The target was a gamma-glutamyl AIG2-like cyclotransferase from Leeuwenhoekiella: MAFLFTYGSLQNIKIQKELFGRKLEGKKDILKKYRLGTIKIPENHPQAKTYFIAIYTGDKYDQIAGSVYELQDFELALADEYEGSSYERKIITLASNTKANIYCEIQKNNID

The starting binder was a 126-residue nanobody: QVQLQESGGGLVQAGGSLTLSCAVSGLTKELSLLGWFRQAPGKEREFVAAIFGSDGETYYTDSVKGRFTISRDNAKNTVFLQMNSLKPEDTAVYYCAALLILRKSSSSRRDATWYWGQGTQVTVSS

Predicted starting complex, target first:
Amino acid sequence: MAFLFTYGSLQNIKIQKELFGRKLEGKKDILKKYRLGTIKIPENHPQAKTYFIAIYTGDKYDQIAGSVYELQDFELALADEYEGSSYERKIITLASNTKANIYCEIQKNNID
Amino acid sequence: QVQLQESGGGLVQAGGSLTLSCAVSGLTKELSLLGWFRQAPGKEREFVAAIFGSDGETYYTDSVKGRFTISRDNAKNTVFLQMNSLKPEDTAVYYCAALLILRKSSSSRRDATWYWGQGTQVTVSS
Repeated sequence: MAFLFTYGSLQNIKIQKELFGRKLEGKKDILKKYRLGTIKIPENHPQAKTYFIAIYTGDKYDQIAGSVYELQDFELALADEYEGSSYERKIITLASNTKANIYCEIQKNNID
Repeated sequence: QVQLQESGGGLVQAGGSLTLSCAVSGLTKELSLLGWFRQAPGKEREFVAAIFGSDGETYYTDSVKGRFTISRDNAKNTVFLQMNSLKPEDTAVYYCAALLILRKSSSSRRDATWYWGQGTQVTVSS
């Protein structure tokens, strides 16, 4: 079992039923020190669509509202398949003190 | 157009073994998941085991870990569930399931479609 915090399309019940075969039971929560941005997927495509993406800022005044869901381990793997390679997945402590997986901006190491 | 056909169910004594198989026809190359769910009388359908097409990783529900093994014949898109050390609580209808996730470069939607077999009965007597 794992927690997933989501701020995008996985909150949609129709998408939950299509991907997981069930409606998920969620609770509202807050991801601190991140701001909500946008990304186009697929990149550099004329018909790419805009999606939300969490961007780490470290700023205590930045936050993202979303929902946290409890998933089976295989369901988290399904979420990875659905979100694709444009996101990185991390475990972060939410405002509720729940440790949850989040999808966020891919970060490169600062030291090259 | 994806079709799933299970075989290998039956009656077995506790401690025994069965192998379930599921043949996939009408396939595309891009199945995201192939696996097994089960439903006991009066209970909801539950996940048993799966193998992911992208990386070959396997997942099991806790109650079957160490007893059940999922495997795949990539040449025929056939999935197997080897069930060892069977217990009466394993009694259920076992369903083969497949998930196809389509990502279209011109579309804003990711479509996810589940395909289900008809089910095969596994009965474990004490």

The site centred on a helical surface of the target, where hydrophobic F74, A77, L78 and Y82 lay among acidic D73 and E81, with E18 and L19 nearby. The nanobody covered F74 with framework residues F37 and F47, set CDR2 along this helix, and reached E18 and L19 with CDR3. Residues are numbered sequentially along each chain, not by an antibody scheme. All structures and binding effects described here were computed, not measured.

The first round combined S54Y and Y59T in CDR2, and the predicted verdict was an impaired binder. Position 54 lost its hydrogen bond to target E81, while threonine retained only F74 of the three target residues that Y59 had covered. The pose also shifted, and neither edit could be blamed alone. The starting design remained the parent sequence, the best design so far and the basis for further edits.

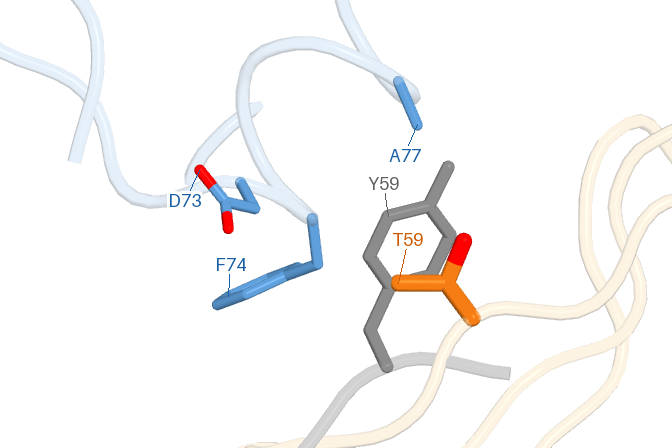
Y59T beside target D73, F74 and A77, with the old side chain gray, the new one orange and target residues blue. In every panel, a dashed line is a polar contact in that particular model; the discussion ignores those that don't recur across predictions.

Once R109E was introduced into CDR3, the modelled interaction persisted essentially unaltered, and the edit was not kept. The salt bridge to target E18 disappeared, but binder K104 formed another with target E83, possibly in compensation.

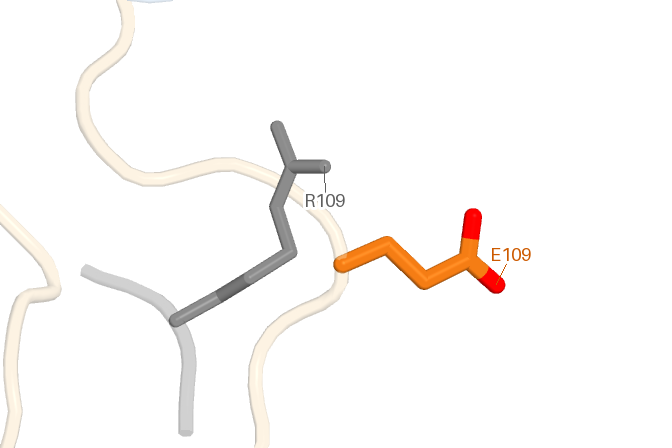
R109E, with the old binder laid onto the new pose.

Following F52Y, S54Y and Y59M in CDR2 and S105N in CDR3, predicted binding was greatly reduced. The complex could not be modelled reliably, so no new contacts could be assigned. Replacing three residues that had met the target helix may have been too disruptive.

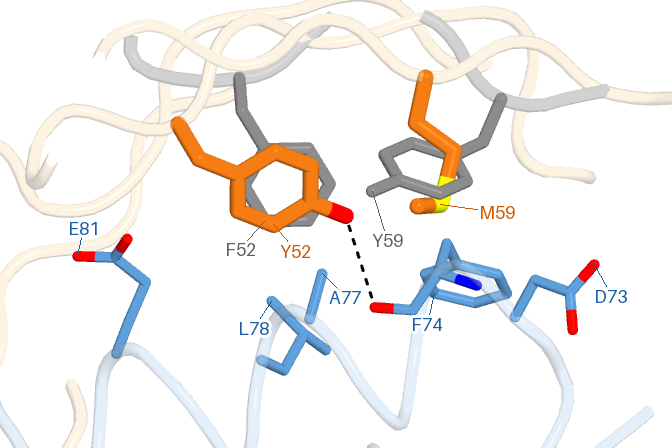
F52Y and Y59M with target D73, F74, A77, L78 and E81.

For the CDR3 pair L99V and S107T, the computed verdict was a much improved binder. Valine preserved the contact with target L78, and T107 settled against target loop residues H45 and Q47, where serine had held no stable contact. The pose shifted, and binder S32 gained a hydrogen bond to target E81. Either edit could have been responsible, and both entered the parent sequence.

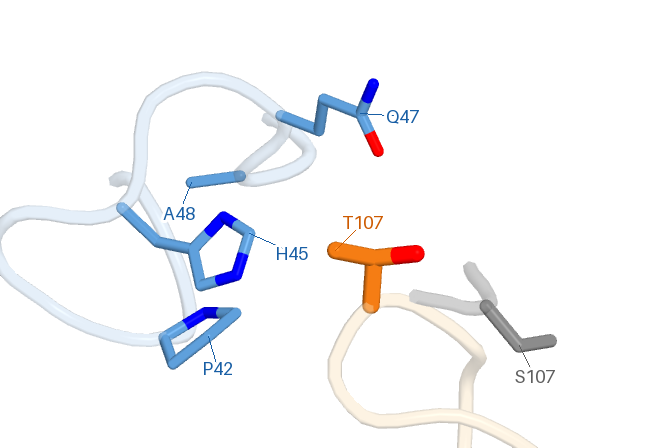
S107T with target P42, H45, Q47 and A48.

Once Y59E and T107I were introduced, the predicted interaction weakened sharply. Isoleucine kept the target loop contacts and added P42, but glutamate replaced an aromatic ring lying on the helix with a negative charge near target D73. Repulsion and lost packing were plausible causes, although the edits were not separated.

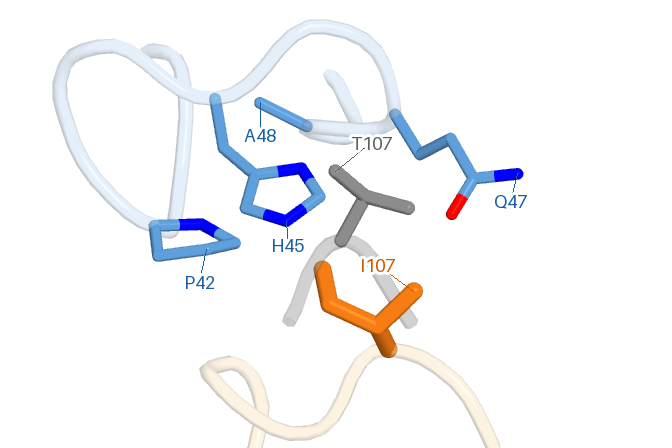
T107I with target P42, H45, Q47 and A48.

Following S108G and R110V in CDR3, computed binding was reduced. Position 108 remained peripheral, while valine kept arginine's contact with target Y82 and added I15 and E18. Binder T107, however, left target H45 and Q47, a loss that the new packing may not have offset.

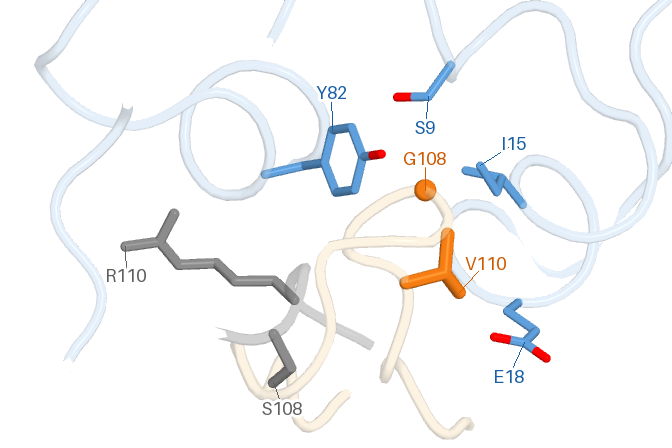
R110V and S108G with target S9, I15, E18 and Y82, the old binder laid onto the new pose.

The variant carrying F52Y, S106T, S108R and R110S was predicted to be a severely impaired binder. Y52 retained target A77 and L78 but lost F74 and E81, and binder S54 no longer bonded to E81. In CDR3, T106 gained packing with target Q47, while positions 108 and 110 kept their partners. The added hydroxyl at 52 may have unsettled CDR2.

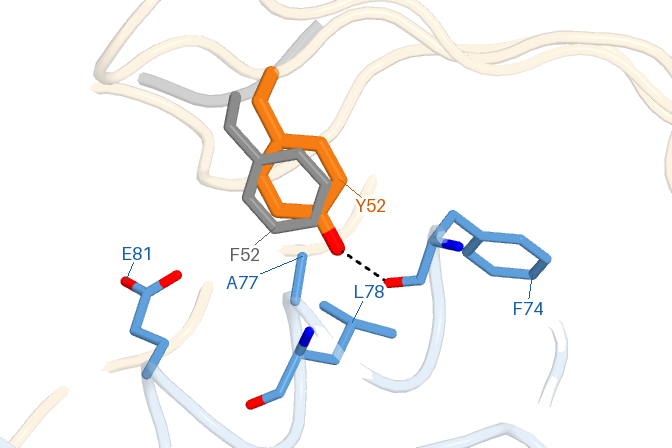
F52Y with target F74, A77, L78 and E81.

Once S32N in CDR1 and S106D, R109D and D111R in CDR3 were introduced, the modelled interaction strengthened, and all four joined the parent sequence. N32 preserved the hydrogen bond to target E81, D106 made no lasting contact, and D109 largely gave up arginine's packing against target Y51 and Y82. The gain may have come from removing the negative charge of binder D111 beside target E18, or from a new hydrogen bond between binder R110 and the backbone of target Y82.

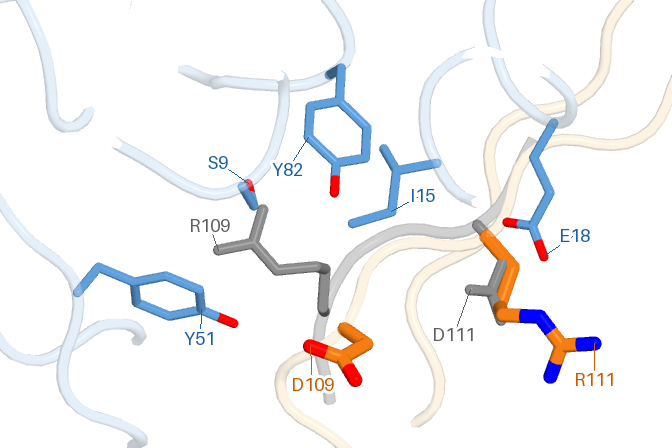
R109D and D111R with target S9, I15, E18, Y51 and Y82.

Following F52D, predicted binding fell steeply. Phenylalanine had rested on target A77, L78 and E81, whereas aspartate found no stable partner, and binder S54 and V99 also lost their helix contacts. A short, charged side chain was presumably ill suited to a hydrophobic patch bordered by acids.

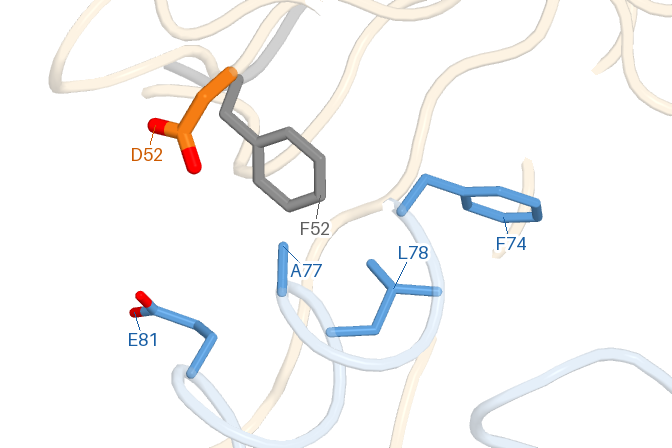
F52D with target F74, A77, L78 and E81.

For Y59W, the computed verdict was a greatly impaired binder. Tryptophan met the same target residues as tyrosine, D73, F74 and A77, so the local contacts did not explain the result. Elsewhere, binder R110 lost its hydrogen bond to target Y82, though binder R103 gained a salt bridge to target E81.

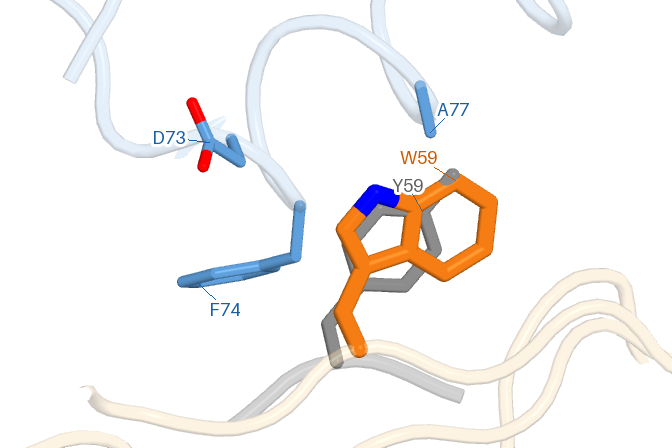
Y59W with target D73, F74 and A77.

Once R110G was introduced, the predicted interaction weakened. Arginine had both lain against target Y82 and bonded to its backbone, while glycine only grazed that residue. This single edit suggested that the long, hydrogen-donating side chain helped to secure CDR3.

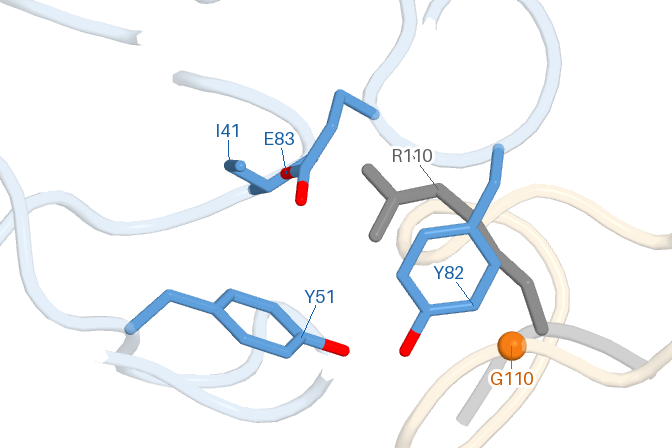
R110G with target I41, Y51, Y82 and E83.

Following S105P in CDR3, modelled binding was enhanced, and proline passed into the parent sequence. Serine had made no stable contact, and proline only brushed target P42 and H45. Its neighbours changed more: binder D106 met target Q47 and paired backbones with A48, while binder T107 rested on target K49. By restricting the backbone, proline probably favoured a loop shape that fitted this surface.

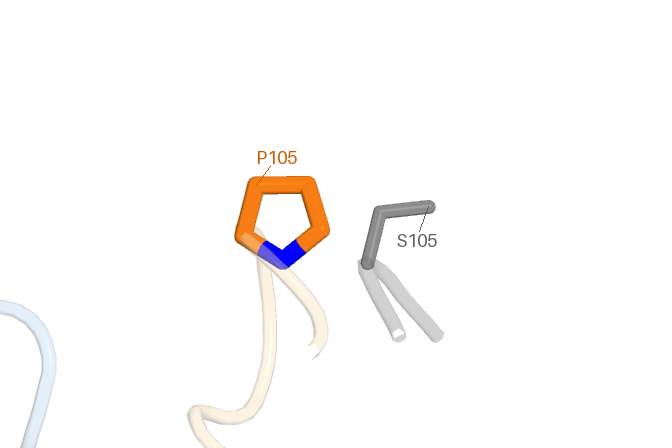
S105P, with the old binder laid onto the new pose.

The S108G variant was predicted to be an equivalent binder and was not retained. Packing against target I41 gave way to a backbone hydrogen bond with target Y51, and binder T107 paired backbones with target K49, apparently an even exchange.

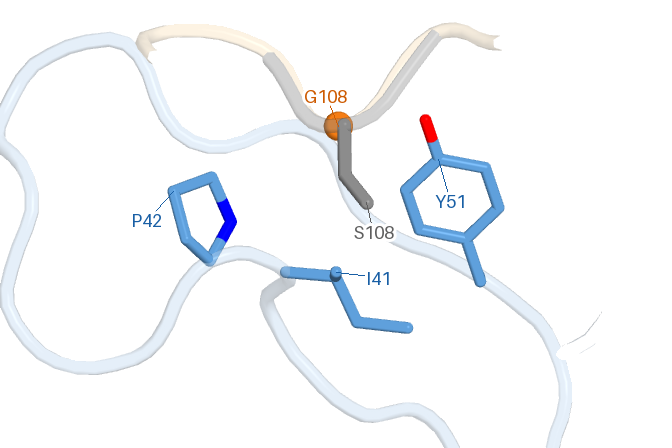
S108G with target I41, P42 and Y51.

Once S54R, V99I, S108G and R110P were introduced, the computed interaction weakened. I99 added target L19 to its contacts, but G108 withdrew from target I41 and R54 lacked serine's hydrogen bond to target E81. P110 still lay on target Y82, without arginine's backbone bond or the salt bridge it had by then formed with target E83. These polar losses offered a likely explanation.

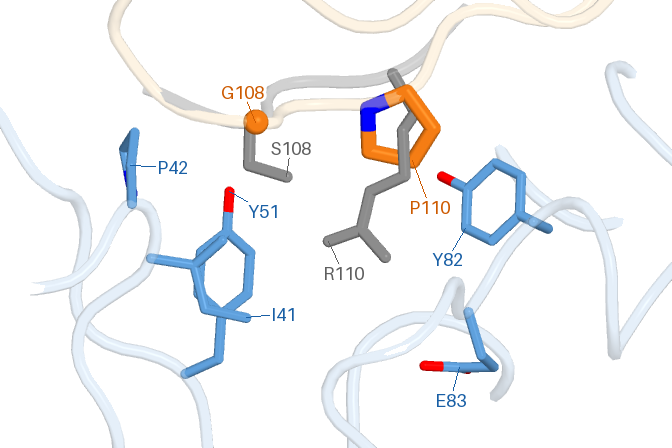
R110P and S108G with target I41, P42, Y51, Y82 and E83.

Following S108G and D109E, predicted binding was essentially unaltered, and the parent sequence stood. Binder D109 had come to form a salt bridge with target K49 and a hydrogen bond with Y51. Glutamate kept the bridge and bonded to Y51 through its own backbone, suggesting that either acid could serve.

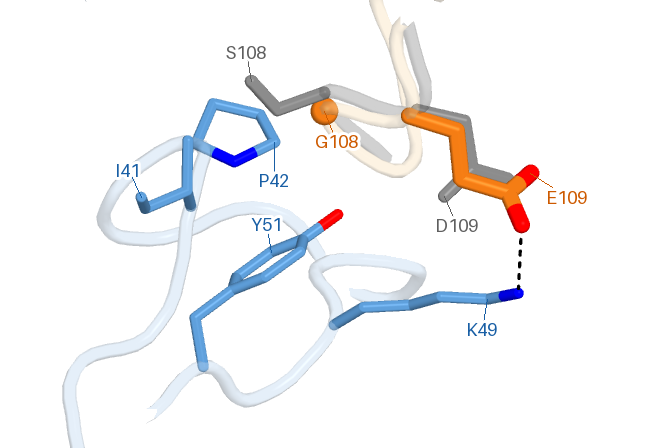
D109E and S108G with target I41, P42, K49 and Y51.

For N32Q, F52Y, R103M and R111K together, the modelled verdict was a much poorer binder. Q32 touched target E81 without the former hydrogen bond, and Y52 lost target F74 and L78. In CDR3, methionine could not reproduce the bonds from R103 to the backbone of target E81 and Y82, while position 111 stayed marginal. Any of these losses could have contributed.

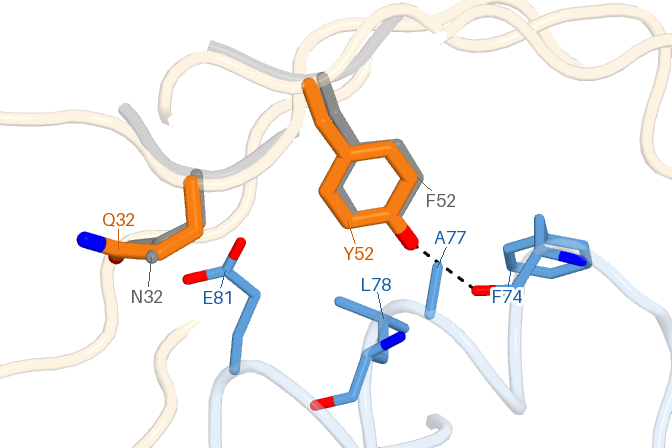
F52Y and N32Q with target F74, A77, L78 and E81.

Once L31I in CDR1 and P105S, D106G and R110P in CDR3 were introduced, the predicted interaction weakened. Positions 31 and 105 had little or no direct contact before or after. G106 lost the backbone bonds to target H45 and A48, and P110 again lacked arginine's polar contacts. A more flexible segment at 105 and 106 may have loosened the loop.

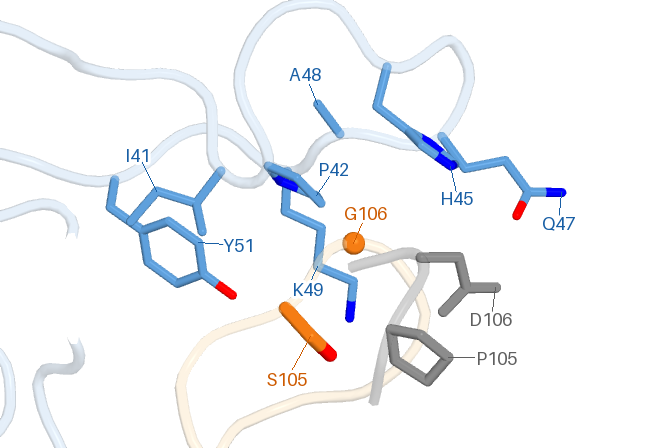
D106G and P105S with target I41, P42, H45, Q47, A48, K49 and Y51.

The best design was therefore the parent sequence established in the twelfth round: QVQLQESGGGLVQAGGSLTLSCAVSGLTKELNLLGWFRQAPGKEREFVAAIFGSDGETYYTDSVKGRFTISRDNAKNTVFLQMNSLKPEDTAVYYCAAVLILRKPDTSDRRATWYWGQGTQVTVSS

It carried S32N, L99V, S105P, S106D, S107T, R109D and D111R. Its interface was modelled with confidence, and it was predicted to bind far better than the starting nanobody.

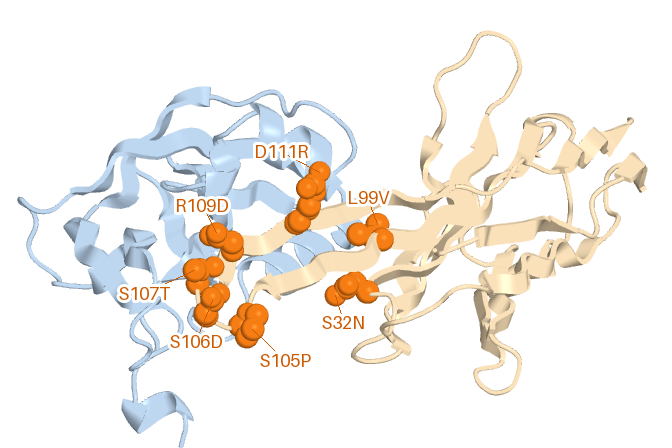
The final complex, with the target pale blue, the binder pale orange and side chains that differ from the start as orange spheres.

Taken together, the predictions favoured a hydrophobic cover over target F74, A77 and L78, supplied by binder L33, F37, F47, F52, Y59 and V99. Around it they favoured hydrogen-bond donors: short polar residues at binder 32 and 54 for target E81, and arginines at 103 and 110 for target E81 to E83. Binder A112 and W114, never edited, held target E18 and L19. Proline at binder 105 appeared to position residues 106 to 109 against the target's loop and strands from I41 to Y51, with serine or glycine acceptable at 108 and either acid at 109. The predictions disfavoured aspartate at binder 52, tryptophan at 59 and glycine at 110, each tested alone. Every combination that replaced F52, S54, Y59 or R110 also fared worse, so they favoured conserving these residues and keeping binder acids away from target E18, D73 and E81.